# Mutating a minibinder against a Phrappuccinovirus minor tail protein

Target, the minor tail protein of Phrappuccinovirus (possibly one domain of it): MNWELVLTSTAIATVLSTVVAGWFARPKQKSEARKFDTDADLAVTDLNVRHAREEADRAQAAREEAERSRNACRQSLVRSLDLSDVILDAFERMIAVLRAGRLPTPDEIDEIVSETIVPTRRTVRELRP

Starting minibinder: MDKKDTKKRAKKKIFILVSIAEIIVRFIYKAFKSLKKKPESSSFSDKEPQKKVAKVILKILEFIKILLRLLRKKLKKALDEFDD

In silico complex, binder last:
């Protein structure tokens, strides 16, 4: 996703278009009117540049915040996948014991509980606000 | 808006995973307690009632494992879509 490139490119294009428009709007033959128009044009151009810079700064800040949020969400998904793998491995071990015709010992049950419940509760606590 | 929806989806998937894990662990606990209540022999070979209980527990665990694999597949798909 290249939304940050789109926002930055838009801001730069806006600034460049404003400068180019100012250059082409100045015929040399109207020096007195041009001088008065030039002072007003410079003030409008400066205001436009400041607004474009402020928009670019806001866009960059929004991009950085979105990037942090995206990384946090992705990390949550990775943790969830790791947790699901841990739970599946624990269940496969229990199934294997039962398929062998053996009852699980209390130590095996306690190990499975500590491997599944404790990490799951920790992960939920970390994800809740 | 998109940021809030993504975070909400992650929390929902974690909550589902937690609920399944708690159910599964409590089921294992109950299954172990049920098997422990028949103390005559620790071996399956001589006890038809213990063999029946172990077989039922095994089938329930296999069913829950299938459900967990489906949940894992959905989480994997969500991660792949997130990386796109």

All structures and binding outcomes here were predicted from modeled interfaces, not measured.

## 1. E22->K and L35->N

The starting binder was the first template, the design to beat. In its first helix, E22 grazed the target's R121 and L35 rested on the target's L103. Computed binding went down, and the template stayed. No reliable pose emerged, though lysine may have repelled R121, or polar asparagine may have made a poor partner for L103.

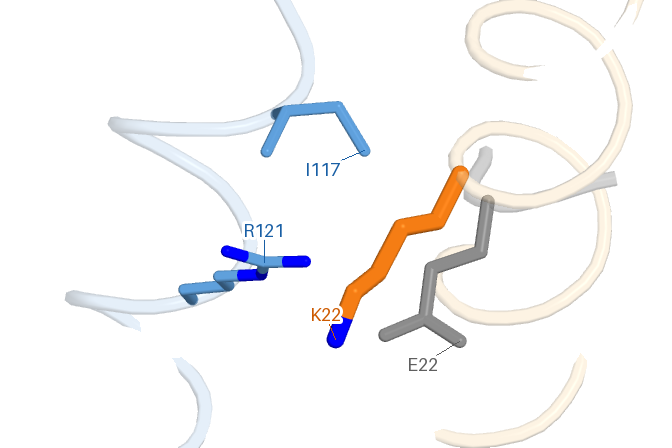
E22->K near the target's I117 and R121, with the old side chain gray, the new one orange and target residues blue. The close-ups each come from a single predicted structure, whose polar contacts are dashed; the discussion ignores those that don't recur across predictions.

## 2. F44->Y and L58->F

On the binder's second helix, F44 had no stable contact, while L58 lay against the target's I95, L98 and R99. The mutant scored below the template and was dropped. Its placement was too uncertain to read contacts from, so crowding by F58 was only a guess.

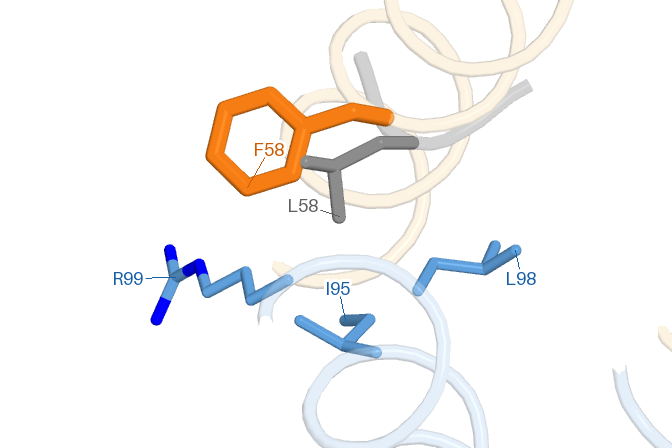
L58->F beside the target's I95, L98 and R99.

## 3. A21->L and E22->D

The binder's A21 barely reached the target's I87 and T120, and E22 skimmed R121. The pair was predicted to strengthen binding and became the template. L21 packed against the target's L83 and I87, and D22 against T120 and V124. Leucine plausibly filled hydrophobic space that alanine left empty, though either mutation could have helped.

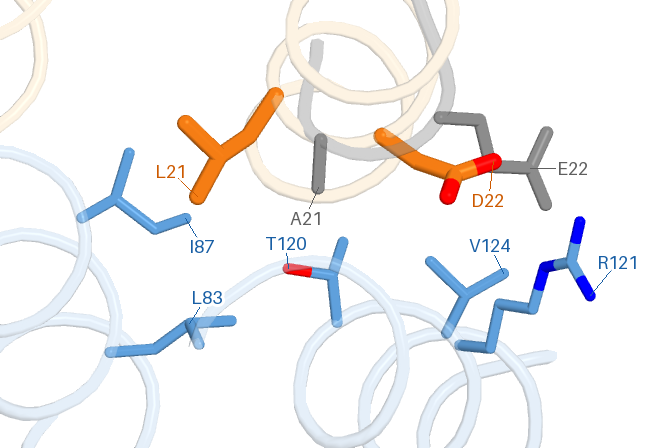
A21->L and E22->D with the target's L83, I87, T120, R121 and V124.

## 4. S19->F and F82->V

The binder's S19 brushed the target's V124, and F82, ending the second helix, covered R70, C73, R74 and L77. Computed binding held level, so the template remained. F19 still only brushed V124, while V82 kept just R70 and R74, suggesting that the ring's wider reach was dispensable.

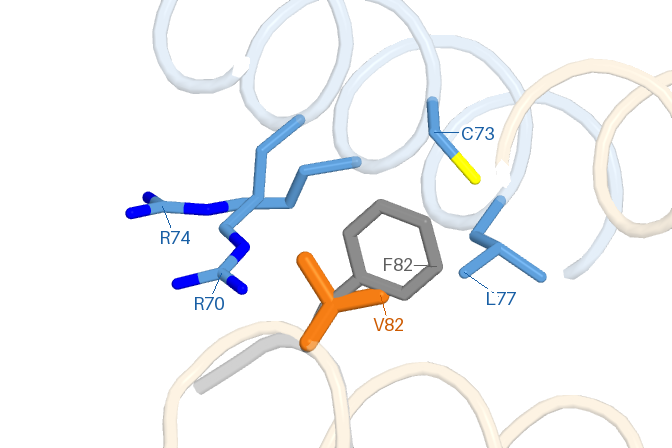
F82->V facing the target's R70, C73, R74 and L77.

## 5. L21->Y and K36->V

L21 sat on the target's L83 and I87, while K36 touched P106 and I109 and formed a salt bridge with D110. The mutant scored about even with the template and was not kept. Y21 met the target's S84 and I87, and V36 retained only I109. New packing by the binder's K65 and R72 may have offset the lost bridge.

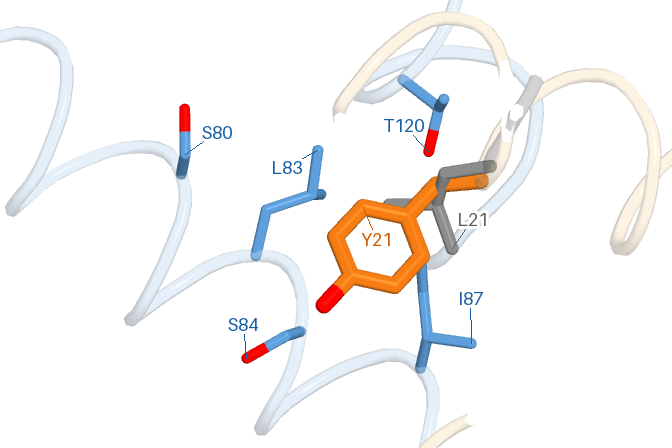
L21->Y among the target's S80, L83, S84, I87 and T120.

## 6. V25->L and I64->V

V25 contacted the target's I87, T116 and I117, and I64 leaned on F91. Predicted binding was essentially unchanged, as was the template. L25 traded the target's I87 for F91 and T120, and V64 still reached F91. Both sites apparently tolerated modest changes in hydrophobic size.

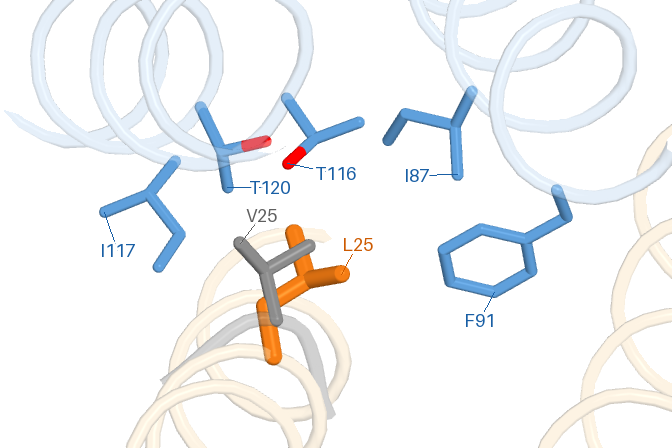
V25->L with the target's I87, F91, T116, I117 and T120.

## 7. F44->Q and A78->T

F44 made no lasting contact, and A78 touched the target's L77. By the model, this mutant was more likely to bind, and it became the template. Q44 also stayed clear of the target and T78 still touched L77, so the contacts did not explain the gain.

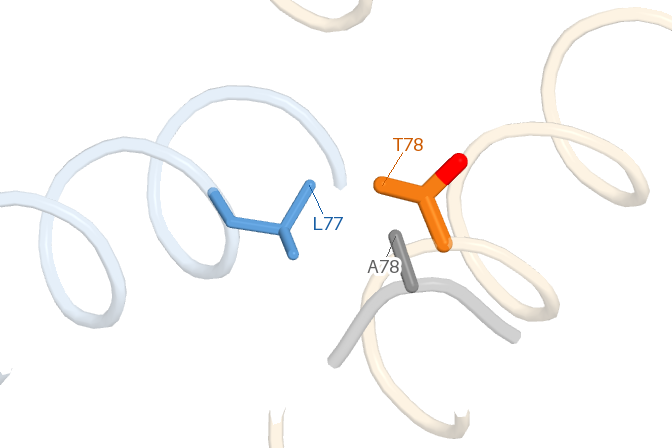
A78->T next to the target's L77.

## 8. R26->F and F32->L

The binder's R26 lay near a like charge, the target's R121, and F32 packed against M94, I109 and I112. Computed binding hardly moved, and neither mutation was retained. F26 only grazed R121, and L32 kept M94 alone. Relief from repulsion may have balanced the reduced packing.

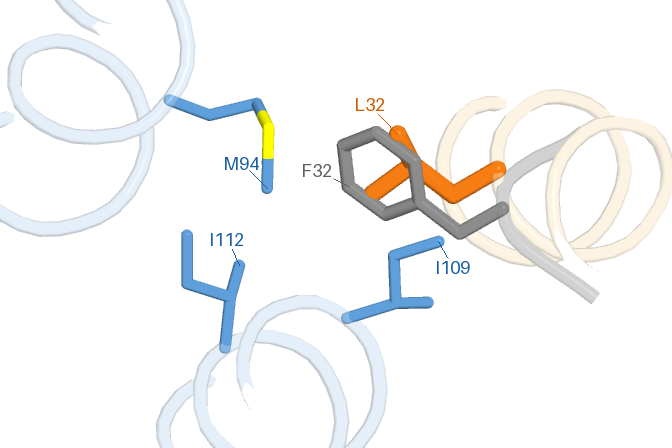
F32->L by the target's M94, I109 and I112.

## 9. I14->G and K36->F

I14 rested on the target's L77 and L127, while K36 met P106 and I109 and paired with D110. The mutant scored below the template and was discarded. The binder shifted, with G14 only skimming the target's S76, S80 and L127, and F36 lying on T105, P106 and I109. Glycine lacks a side chain and destabilizes helices, making it a suspect, especially as the D110 bridge had been expendable in mutant 5.

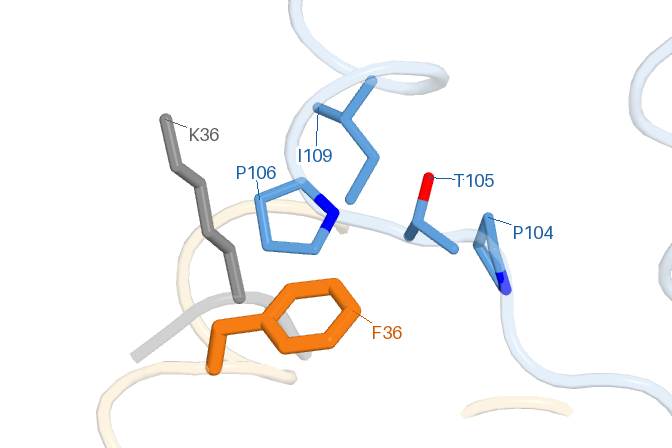
K36->F near the target's P104, T105, P106 and I109.

## 10. R26->D and R72->I

R26 faced the target's R121, and R72, on the second helix, packed and formed a salt bridge with D85. Computed binding fell sharply, so the template stood. D26 gained bridges to the target's R121 and R125, but I72 touched only S84, and the binder's I14 and F15 came off L127. Those losses, with the D85 bridge, probably outweighed the new charge pairs.

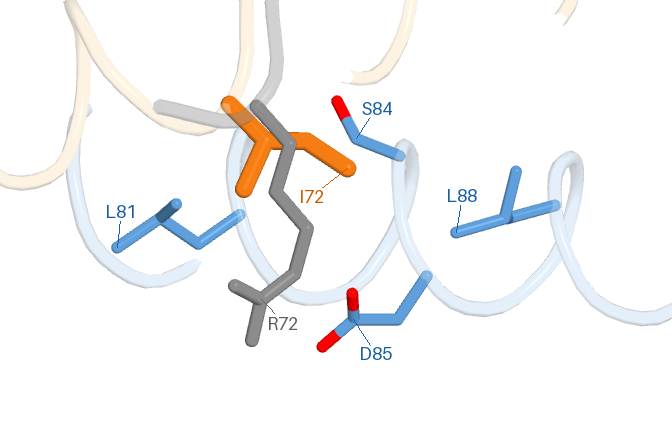
R72->I opposite the target's L81, S84, D85 and L88.

## 11. R26->Y and L79->V

R26 neighbored the target's R121, while L79 spanned R74, L77 and V78. The model made this mutant far less likely to bind, and it was dropped. Y26 scarcely met the target's I117 and R121, and V79 held only L77. Since an aromatic at 26 had been tolerated in mutant 8, valine's shorter reach seemed the likelier cause.

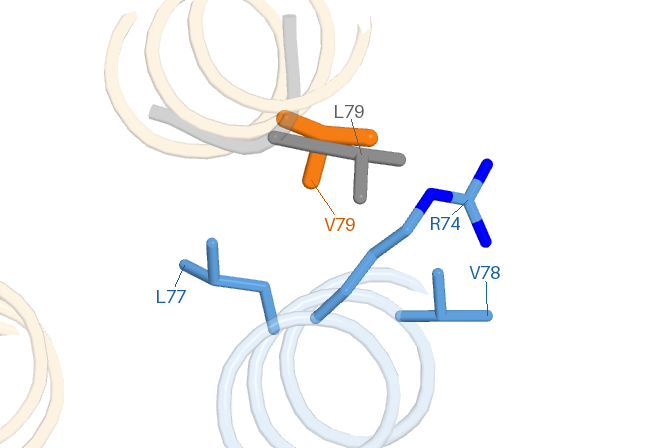
L79->V with the target's R74, L77 and V78.

## 12. L58->F and L61->F

L58 lay on the target's I95, L98 and R99, and L61 on F91, M94 and I95. The pair was predicted to weaken binding greatly and was rejected. Both rings kept those partners, and F61 added L98, but the binder moved and its I14 and F15 lost the target's L127. Extra bulk here may have pried loose the distant end of the interface.

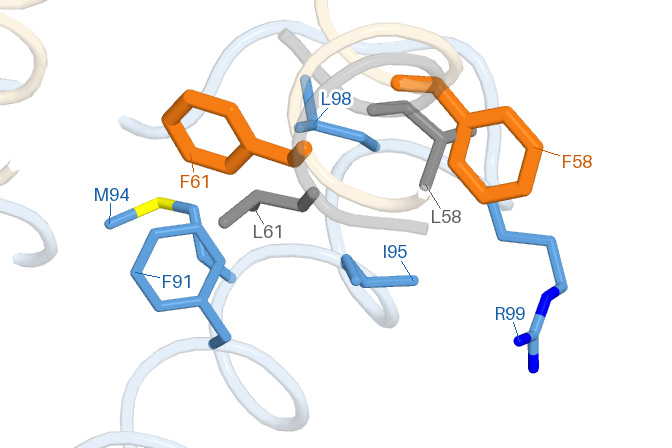
L58->F and L61->F against the target's F91, M94, I95, L98 and R99.

## 13. L58->M and L61->N

The same leucines covered the target's largely hydrophobic stretch from F91 to R99. This mutant scored far below the template, which was retained. M58 lost the target's I95, and N61 lost M94. Burying a polar amide against nonpolar side chains was probably costly, though methionine may also have fitted less well.

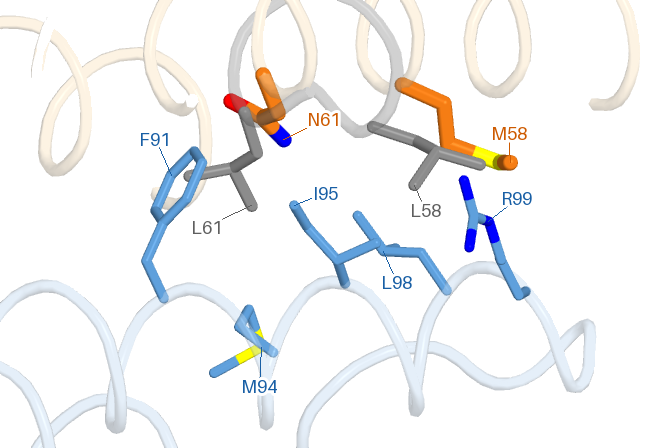
L58->M and L61->N by the target's F91, M94, I95, L98 and R99.

## 14. Q50->E and D83->L

Q50 touched the target's L103, and D83, near the binder's C terminus, packed and paired with R74. Computed binding declined, and the mutant was set aside. E50 still touched L103, but the new leucine barely reached the target's R70 and R74, and L79 lost R74 and V78. The missing salt bridge may have loosened this end.

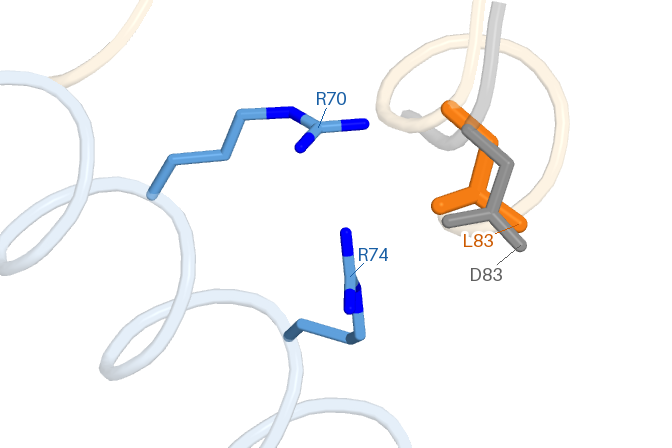
D83->L near the target's R70 and R74.

## 15. L68->M and R69->H

L68 packed against the target's I87, L88 and F91, while R69 touched L88 and bridged to E92. The mutant roughly tied with the template and did not replace it. M68 kept leucine's partners and added the target's S84. H69 lost the bridge, but the binder's K65 took over E92, perhaps compensating.

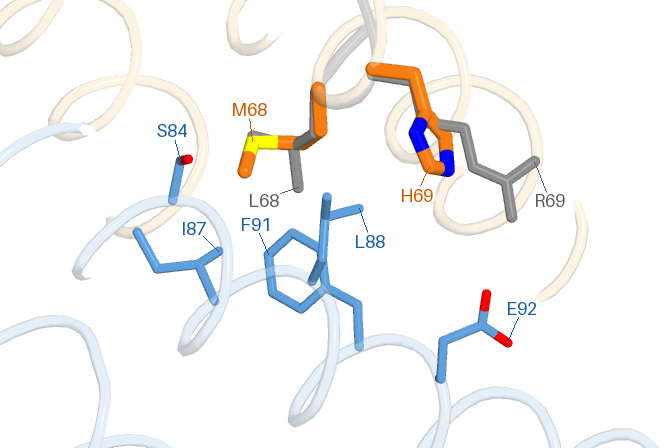
L68->M and R69->H with the target's S84, I87, L88, F91 and E92.

## 16. I14->T and F32->L

I14 contacted the target's L77 and L127, and F32 contacted M94, I109 and I112. Computed binding rose markedly, giving a new template. T14 kept both partners, and L32 kept M94 and I109. The binder's K7, K11 and Y29 gained packing on the target's C73, L127 and I109, respectively, so smaller side chains may have let the helix seat better. F32->L had brought no gain alongside R26->F, hinting at threonine or the combination, but neither was tested alone.

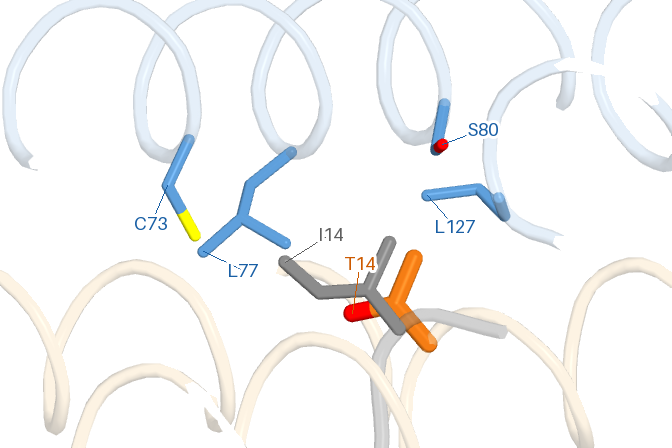
I14->T among the target's C73, L77, S80 and L127.

## 17. F15->I and R72->M

F15 covered the target's V124, L127 and R128, while R72 lay along L81, S84, D85 and L88 and paired with D85. The mutant scored well below the template and was not kept. I15 barely met L127, and M72 lost L88 and the salt bridge. Losing the ring's reach, the charge or both could have been responsible.

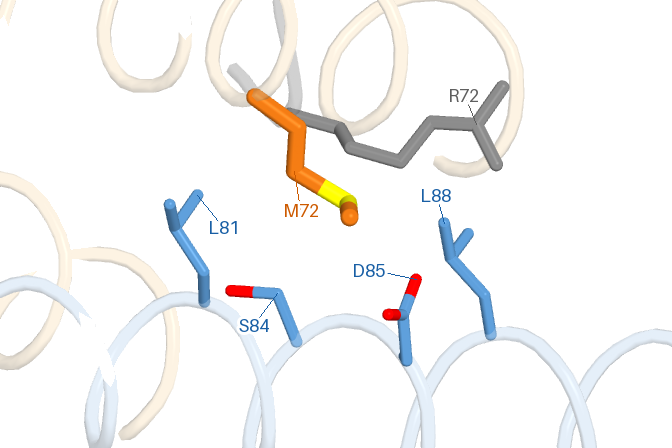
R72->M facing the target's L81, S84, D85 and L88.

## 18. F15->I and A54->R

F15 rested on the target's V124, L127 and R128, while A54 just reached L98 and L103. Predicted binding weakened steeply, leaving the template in place. R54 hydrogen-bonded to the backbone of the target's L98 and packed on L98, G101 and L103, but I15 had no stable contact. A second large drop with F15->I pointed toward the missing ring, without proving it.

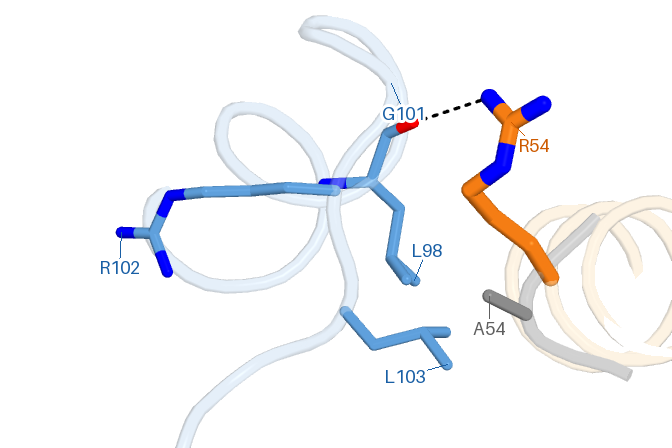
A54->R beside the target's L98, G101, R102 and L103.

## What the predictions favor for this target

The best design was mutant 16, which carried I14->T, A21->L, E22->D, F32->L, F44->Q and A78->T and scored far above the start, with a confidently modeled interface.

Final sequence: MDKKDTKKRAKKKTFILVSILDIIVRFIYKALKSLKKKPESSSQSDKEPQKKVAKVILKILEFIKILLRLLRKKLKKTLDEFDD

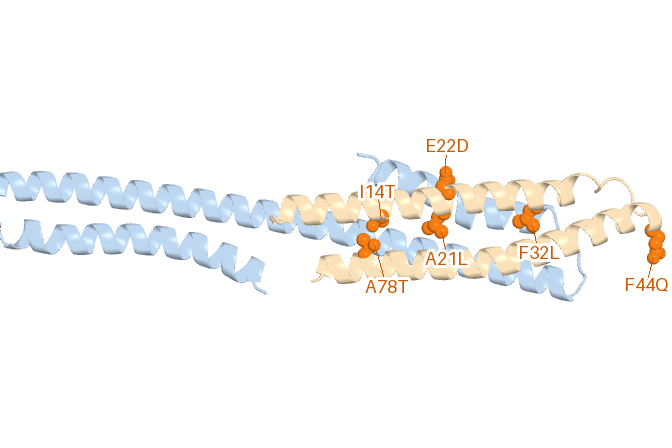
The final complex, with the target pale blue, the binder pale orange and side chains changed from the start as orange spheres.

The predictions favored two helices laying nonpolar side chains along the target. On the binder's first helix, that meant a ring at 15 for the target's V124, L127 and R128, leucine or tyrosine at 21 for I87, and moderate sizes at 14 and 32. On the second, it meant leucines at 58 and 61 for the target's F91 to R99 stretch, leucine or methionine at 68, and leucine at 79 for R74, L77 and V78. Among the charges, the model favored keeping the binder's R72 opposite D85 and D83 opposite R74.

Because mutations came in pairs, each preference was an inference. The model argued against glycine at 14, lysine at 22, bulkier or polar residues at 58 and 61, and shortening 15 or 79. New contacts, even salt bridges, did not raise predicted binding when these established ones were lost.